# Mutating a helical minibinder against a PHD-type domain-containing protein

This site poses a problem of mixed chemistry: a binder must cover aromatic and aliphatic side chains while accommodating the many charges around them. The target is a PHD-type domain-containing protein from *Dreissena polymorpha*, and the binder has 70 residues in three helices. All structures and effects described here are computed, and none is measured.

Target sequence: MEREKTAAEKDRRDAQRALEADERKRLKEQEESEKIKRKEERVEKRLAREQEQKKNADEKRDRGKLANKKFTCGVCGMRGRVLDESKGIVWFECDEKVCGKWYHFECLHRSEQDYLRESMEEGESWYCKACKPWLYCEE

Starting binder: SRAEGEAEVARHYSAIYREIKRGPTPEEARRLRARAYRFKQANVKLGYMTPEAREDHQLLLVLAQEKISQ

Predicted complex (target, then binder):
Amino acid sequence: MEREKTAAEKDRRDAQRALEADERKRLKEQEESEKIKRKEERVEKRLAREQEQKKNADEKRDRGKLANKKFTCGVCGMRGRVLDESKGIVWFECDEKVCGKWYHFECLHRSEQDYLRESMEEGESWYCKACKPWLYCEE
Amino acid sequence: SRAEGEAEVARHYSAIYREIKRGPTPEEARRLRARAYRFKQANVKLGYMTPEAREDHQLLLVLAQEKISQ
């Protein structure tokens, strides 16, 4: 009777220890999985940052090259850079491929300016008066 | 707010720049030029055109117009 009770108590304790060991193993495996997931997330974030930084650097370099381009105005003959905007200078090109002349907006004749505004607002082609004089009314 | 309007302008020009870089047809480039032109006109009226945004606009006009003349 007493020996059977003692054996039953030992079996109960052994079963409880087994349950606790299984729980510790499960929690450890979960913790390990979470660590791996966090490492992967950090790598992904770092790669995304590096890609965005490279894209921004490439765009900055390309903008610098464009800003250094120079044009000569087909009216006044003055040469200028693309980024003369601080001086109120805005450049437009004739849309005719064989012409390709660049102009300061302020140097254009009034009729060219009016046509240009309409073309820009409507999404249409603009051609300079020298290239296509028949598009302009001489009044 | 002004700061929010200015940030939106900067983002919009970045988007147009990237569209032009994808190699549009001359017709698509004309439409992009028109979008940039109308966008500048609206944001000048609203007071959201920073010096940086005006530079971005000018660069976009030149880039689009070069695509049109090709």

Each variant is built on and compared with the template, meaning the best design so far. Mutations always refer to the binder.

## L63F/Q65F

The L63F/Q65F mutations are predicted to compromise affinity severely. In helix 3, binder L63 only grazes target L66, while Q65 rests against target F92 and W102. The variant has no reliable pose, so neither phenylalanine can be singled out.

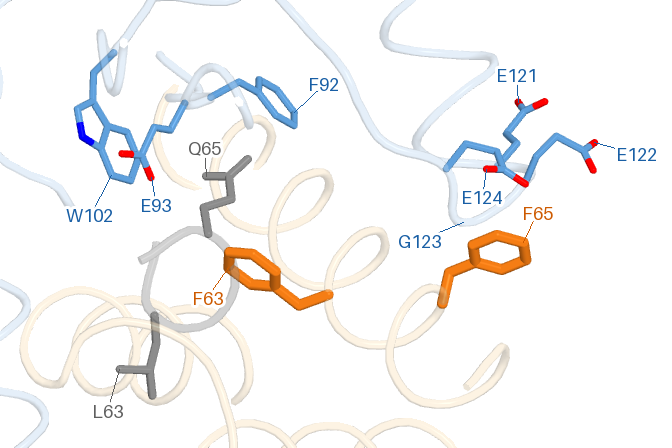
L63F/Q65F overlaid on the template pose near target F92, E93 and W102, with old side chains gray, new ones orange and target residues blue. Dashes in these pictures mark polar contacts in a single prediction; some don't hold up in repeat predictions, and the text doesn't count them.

## D56W/Q65G

In the D56W/Q65G variant, predicted recognition is far poorer than in the template. Binder D56, in helix 3, forms a salt bridge with target R63 that tryptophan cannot replace. Glycine removes the side chain at 65 and may loosen the helix. The placement is uncertain.

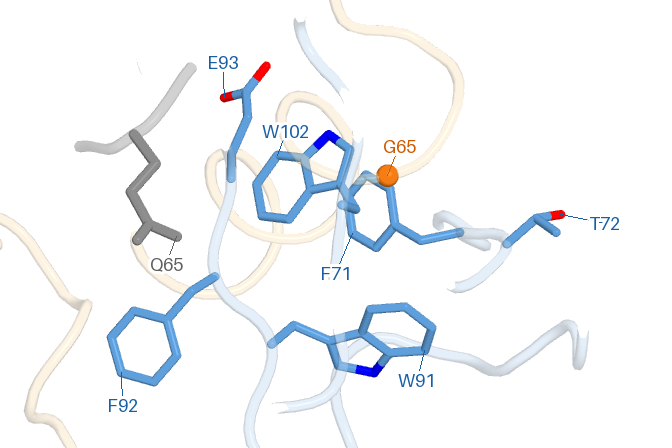
Q65G overlaid on the template pose near target F92 and W102.

## A34P/Q58L

A34P/Q58L is expected to weaken binding greatly. Binder A34 skims target M120 and G123 from helix 2, and Q58 meets target V82 and V90 from helix 3. No dependable pose emerges; proline may disrupt its helix, obscuring any effect of leucine.

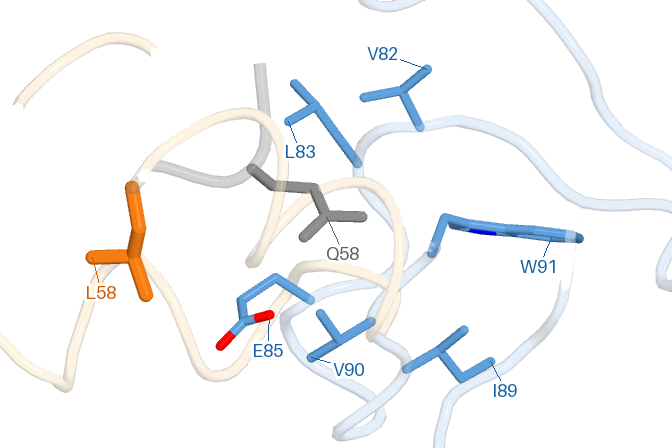
Q58L overlaid on the template pose near target V82, V90 and W91.

## E66Y/I68T

The E66Y/I68T mutations sharply reduce predicted affinity. Late in helix 3, binder E66 pairs with target K69 and touches W102, while I68 lies against target D95. Losing a charge and some nonpolar surface could matter, but the new pose is unresolved.

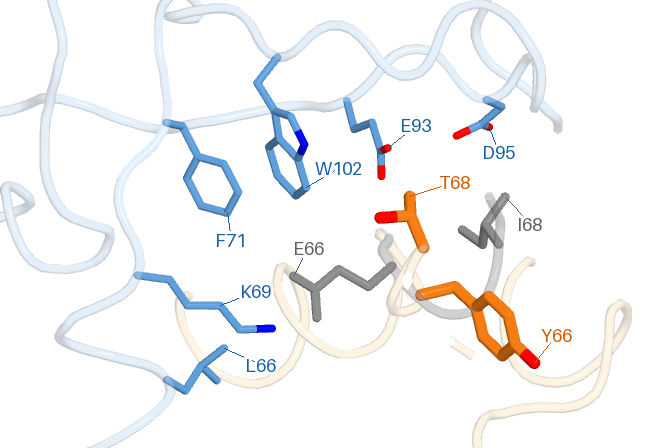
E66Y/I68T overlaid on the template pose near target K69, D95 and W102.

## E55Y/I68F

With E55Y/I68F, modelled recognition falls far below the template's. Binder E55, early in helix 3, touches target L83, and I68 touches target D95. Neither new ring can be placed with confidence, leaving the cause open.

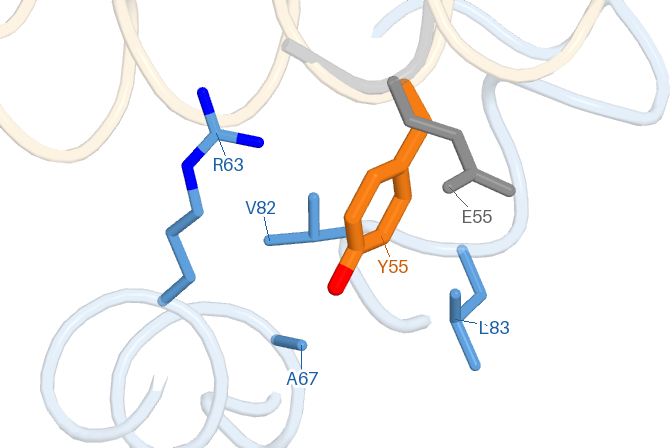
E55Y beside target R63, A67, V82 and L83.

## E55Y/L59V

E55Y/L59V is expected to strengthen binding. Binder Y55 spreads over target R63, A67, V82 and L83 and hydrogen-bonds to the R63 and A67 backbone. One turn along, the smaller V59 keeps target R63 and L66 but relinquishes A67 and L83, so valine plausibly makes room for the ring. Tyrosine is evidently tolerated here, which casts suspicion on the earlier I68F. This variant becomes the template.

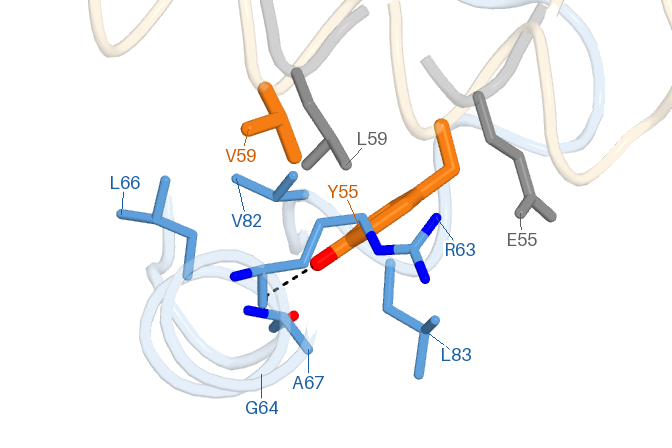
E55Y/L59V beside target R63, L66, A67, V82 and L83.

## R30G/D56E

The R30G/D56E mutations are predicted to cost much of the affinity. In helix 2, binder R30 lies along target E124 and S125, whereas glycine merely brushes G123. Binder E56 preserves the bridge to target R63. The lost loop contact may be responsible, although binder R18 also disengages from target E52 and K55.

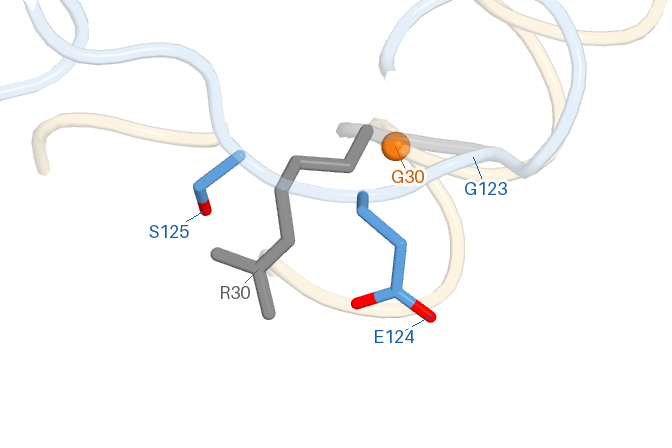
R30G beside target G123, E124 and S125.

## R30F/V59W

In the R30F/V59W variant, computed recognition is much poorer. Binder F30 adds contacts with target D95 and G123, and W59 extends to target E59 and D62, while binder R18 loses its bridge to target E59. The rings touch more surface, but covering carboxylates without offsetting their charge may be costly.

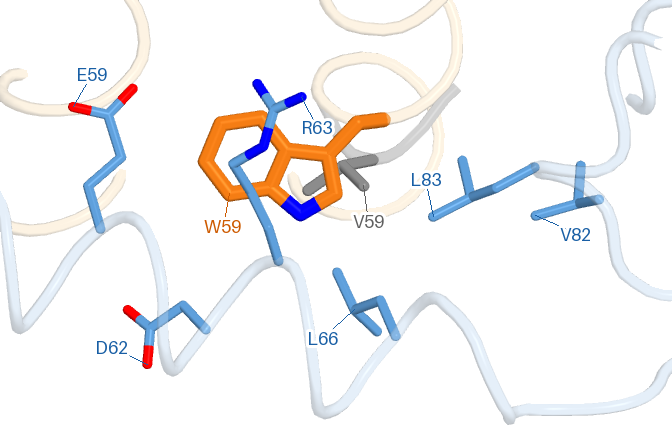
V59W beside target E59, D62, R63 and L66.

## R18Y/R33K

R18Y/R33K is expected to weaken binding substantially. In helix 1, binder Y18 trades arginine's salt bridges with target E52 and E59 for hydrogen bonds to the target's K55 and N56 backbone. In helix 2, K33 still pairs with target D95 but lacks arginine's hydrogen bond to the target's E124 backbone. Either change could contribute.

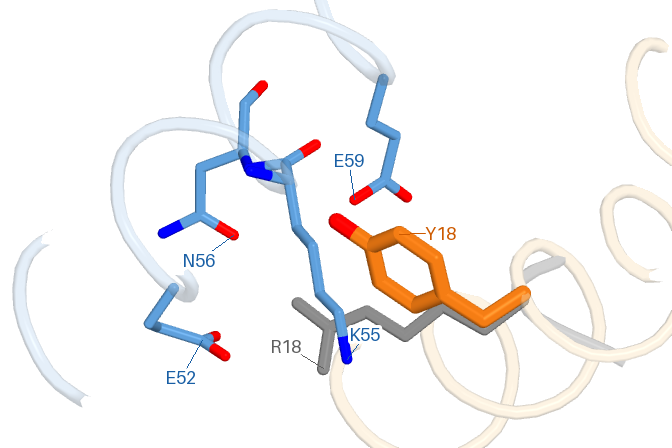
R18Y beside target E52, K55, N56 and E59.

## R18V/A34V

The R18V/A34V mutations strongly compromise predicted affinity. Valine cannot reproduce the ion pairs of binder R18, and it adds branching where A34 skirts the target's M120–G123 stretch. Crowding is possible, but no trustworthy pose confirms it.

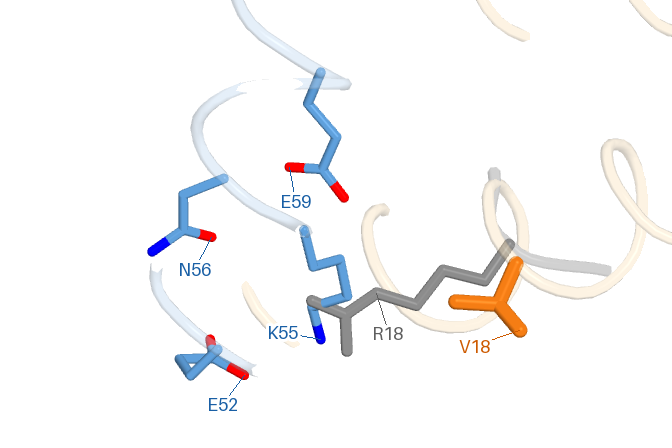
R18V beside target E52, K55, N56 and E59.

## Y37D/V62Y

With Y37D/V62Y, predicted recognition is far below the template's. Binder Y37, in helix 2, covers target F92, M120 and E121; V62, in helix 3, nestles against target L66, K69, F71 and W102. Aspartate could repel E121 and tyrosine could overfill the valine's niche, though the pose is uncertain.

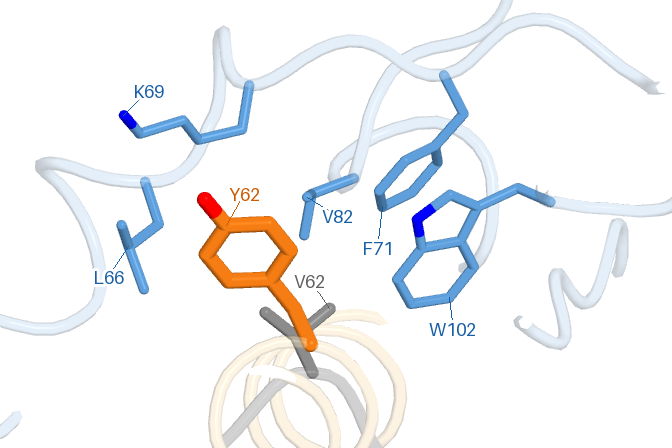
V62Y beside target L66, K69, F71 and W102.

## R30A/R38H

R30A/R38H should weaken binding greatly, according to the prediction. Both binder arginines reach from helix 2 to an acidic stretch of the target, with R38 hydrogen-bonding to the E121 backbone. The replacements shorten that reach and remove positive charge, perhaps explaining why no settled pose appears.

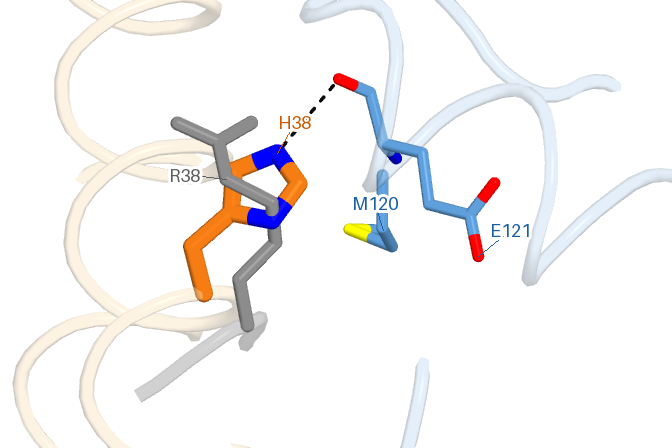
R38H beside target M120 and E121.

## Y17N/R33E

The Y17N/R33E mutations are predicted to impair affinity severely. Binder Y17, in helix 1, leans on target E59 and hydrogen-bonds to D62. Asparagine is much shorter, and glutamate at 33 reverses the charge facing target D95. Repulsion is plausible, but the complex is not reliably placed.

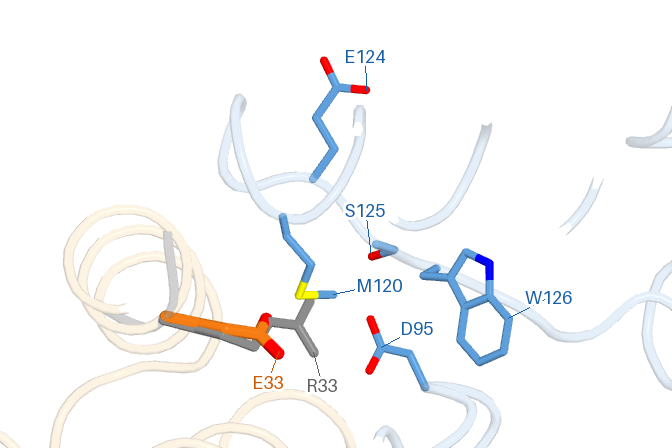
R33E overlaid on the template pose near target D95, M120 and E124.

## Y37I/H57M

In the Y37I/H57M variant, modelled recognition is far poorer. Binder I37 retains target M120 but loses F92 and E121. In helix 3, H57 only grazes target V90, and methionine finds no stable partner. The missing ring seems the likelier cause, and a new hydrogen bond from binder Q41 to target E121 does not compensate.

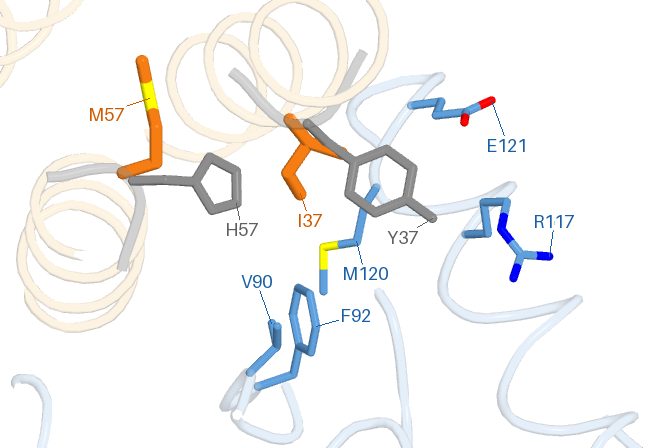
Y37I/H57M beside target V90, F92, M120 and E121.

## A34V/P51G

A34V/P51G is expected to weaken binding considerably. Binder P51 touches target S86 near the start of helix 3, where glycine would add flexibility. The pose is again unresolved with valine at 34, suggesting limited room there, although that mutation is never tested alone.

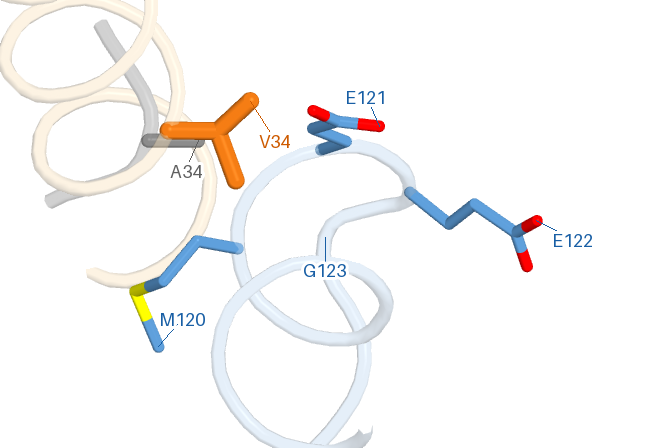
A34V beside target M120, E121, E122 and G123.

## V59L/S69R

The V59L/S69R mutations boost predicted affinity. Near the end of helix 3, binder S69 only skims target D95 and K97, whereas arginine forms a salt bridge with target E93; binder Q65 also gains a hydrogen bond to E93. The restored L59 contacts target L66 but not R63. The polar additions probably help, though neither mutation is isolated. This variant becomes the template.

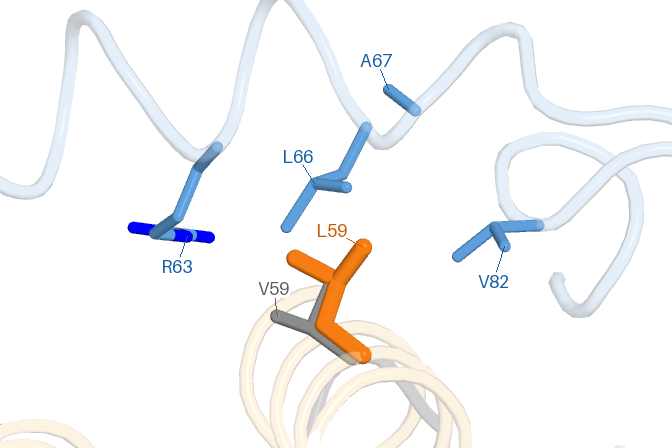
V59L beside target R63, L66, A67 and V82.

## R18L/Y55F

In the R18L/Y55F variant, predicted recognition improves over the template. Binder L18 still touches target K55, giving up a bridge to target E52 but removing a positive charge next to that lysine. Binder Y55, now against target V82, L83 and E85, gives way to a phenylalanine covering R63, L66, A67, V82 and L83. Relieved repulsion and better nonpolar packing may both contribute. This variant becomes the template.

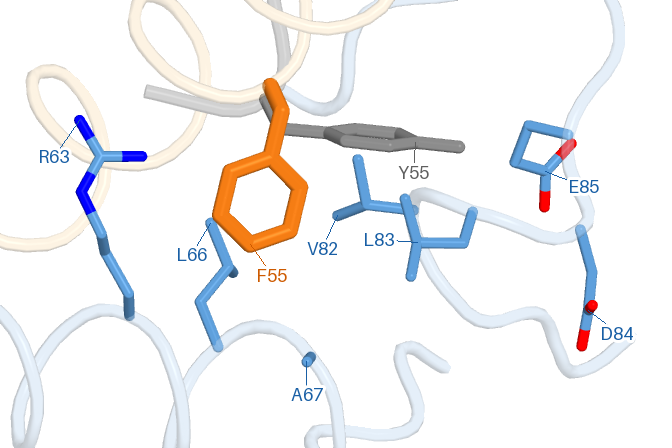
Y55F beside target R63, L66, A67, V82 and L83.

## Y37F/F55R

Y37F/F55R is expected to leave binding about unchanged. Binder F37 keeps tyrosine's partners and adds target R117, suggesting that the hydroxyl is dispensable. Binder R55 touches target L83 and E85 but abandons much of the nonpolar patch and approaches the like-charged target R63. Gains and losses may cancel, and the template is retained.

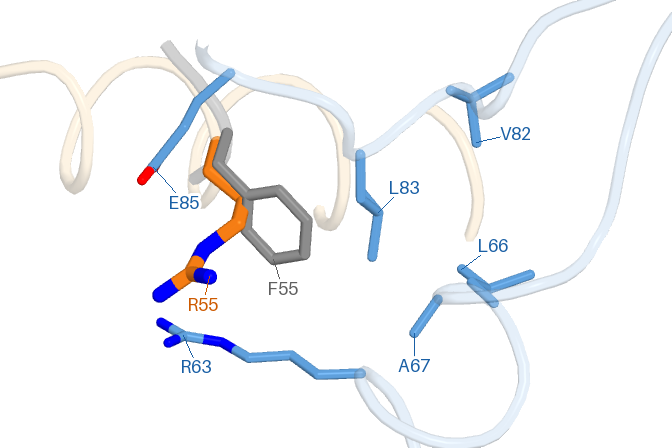
F55R beside target R63, L83 and E85.

## The resulting design

The best design is the R18L/Y55F variant, which differs from the start by R18L/E55F/S69R. It is predicted to bind far better than the starting binder, and its interface is modelled with confidence.

Final binder: SRAEGEAEVARHYSAIYLEIKRGPTPEEARRLRARAYRFKQANVKLGYMTPEARFDHQLLLVLAQEKIRQ

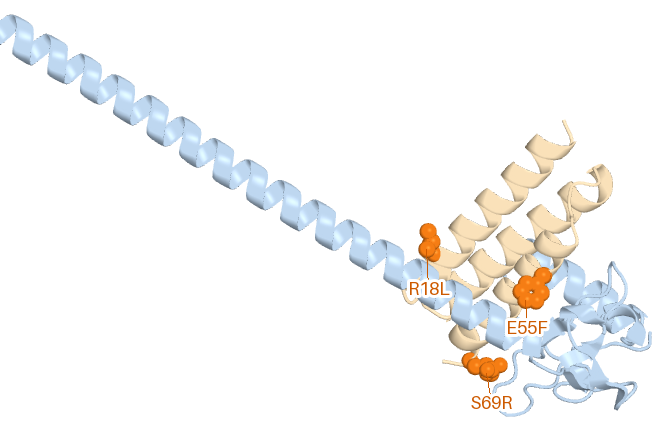
The final complex, with the target pale blue, the binder pale orange and side chains differing from the start as orange spheres.

## What the target asks of a binder

Because mutations come in pairs, preferences at single positions remain inferences. The predictions favor a helix 3 that covers the target's nonpolar surface: phenylalanine at 55 over L66, A67, V82 and L83, leucine or valine at 59, L61 against F92, and a compact V62 against F71 and W102. An aromatic ring at 37 in helix 2 completes the cover of target F92 and M120. The ring at 55 appears replaceable, since arginine there is tolerated alongside F37.

Around this core, the predictions favor complementary polar groups. Binder K21, R33 and R69 pair with target D62, D95 and E93, respectively, and binder D56 pairs with target R63. Binder R30 and R38 reach the target's E121–S125 stretch, while Y17, Q58 and Q65 supply hydrogen bonds. Leucine suits binder position 18, beside target K55.

The predictions argue against proline or glycine in the helices, extra bulk at binder positions 34, 59, 62 and 68, acids at 33 or 37, and trading the arginines of helix 2 for shorter or uncharged side chains.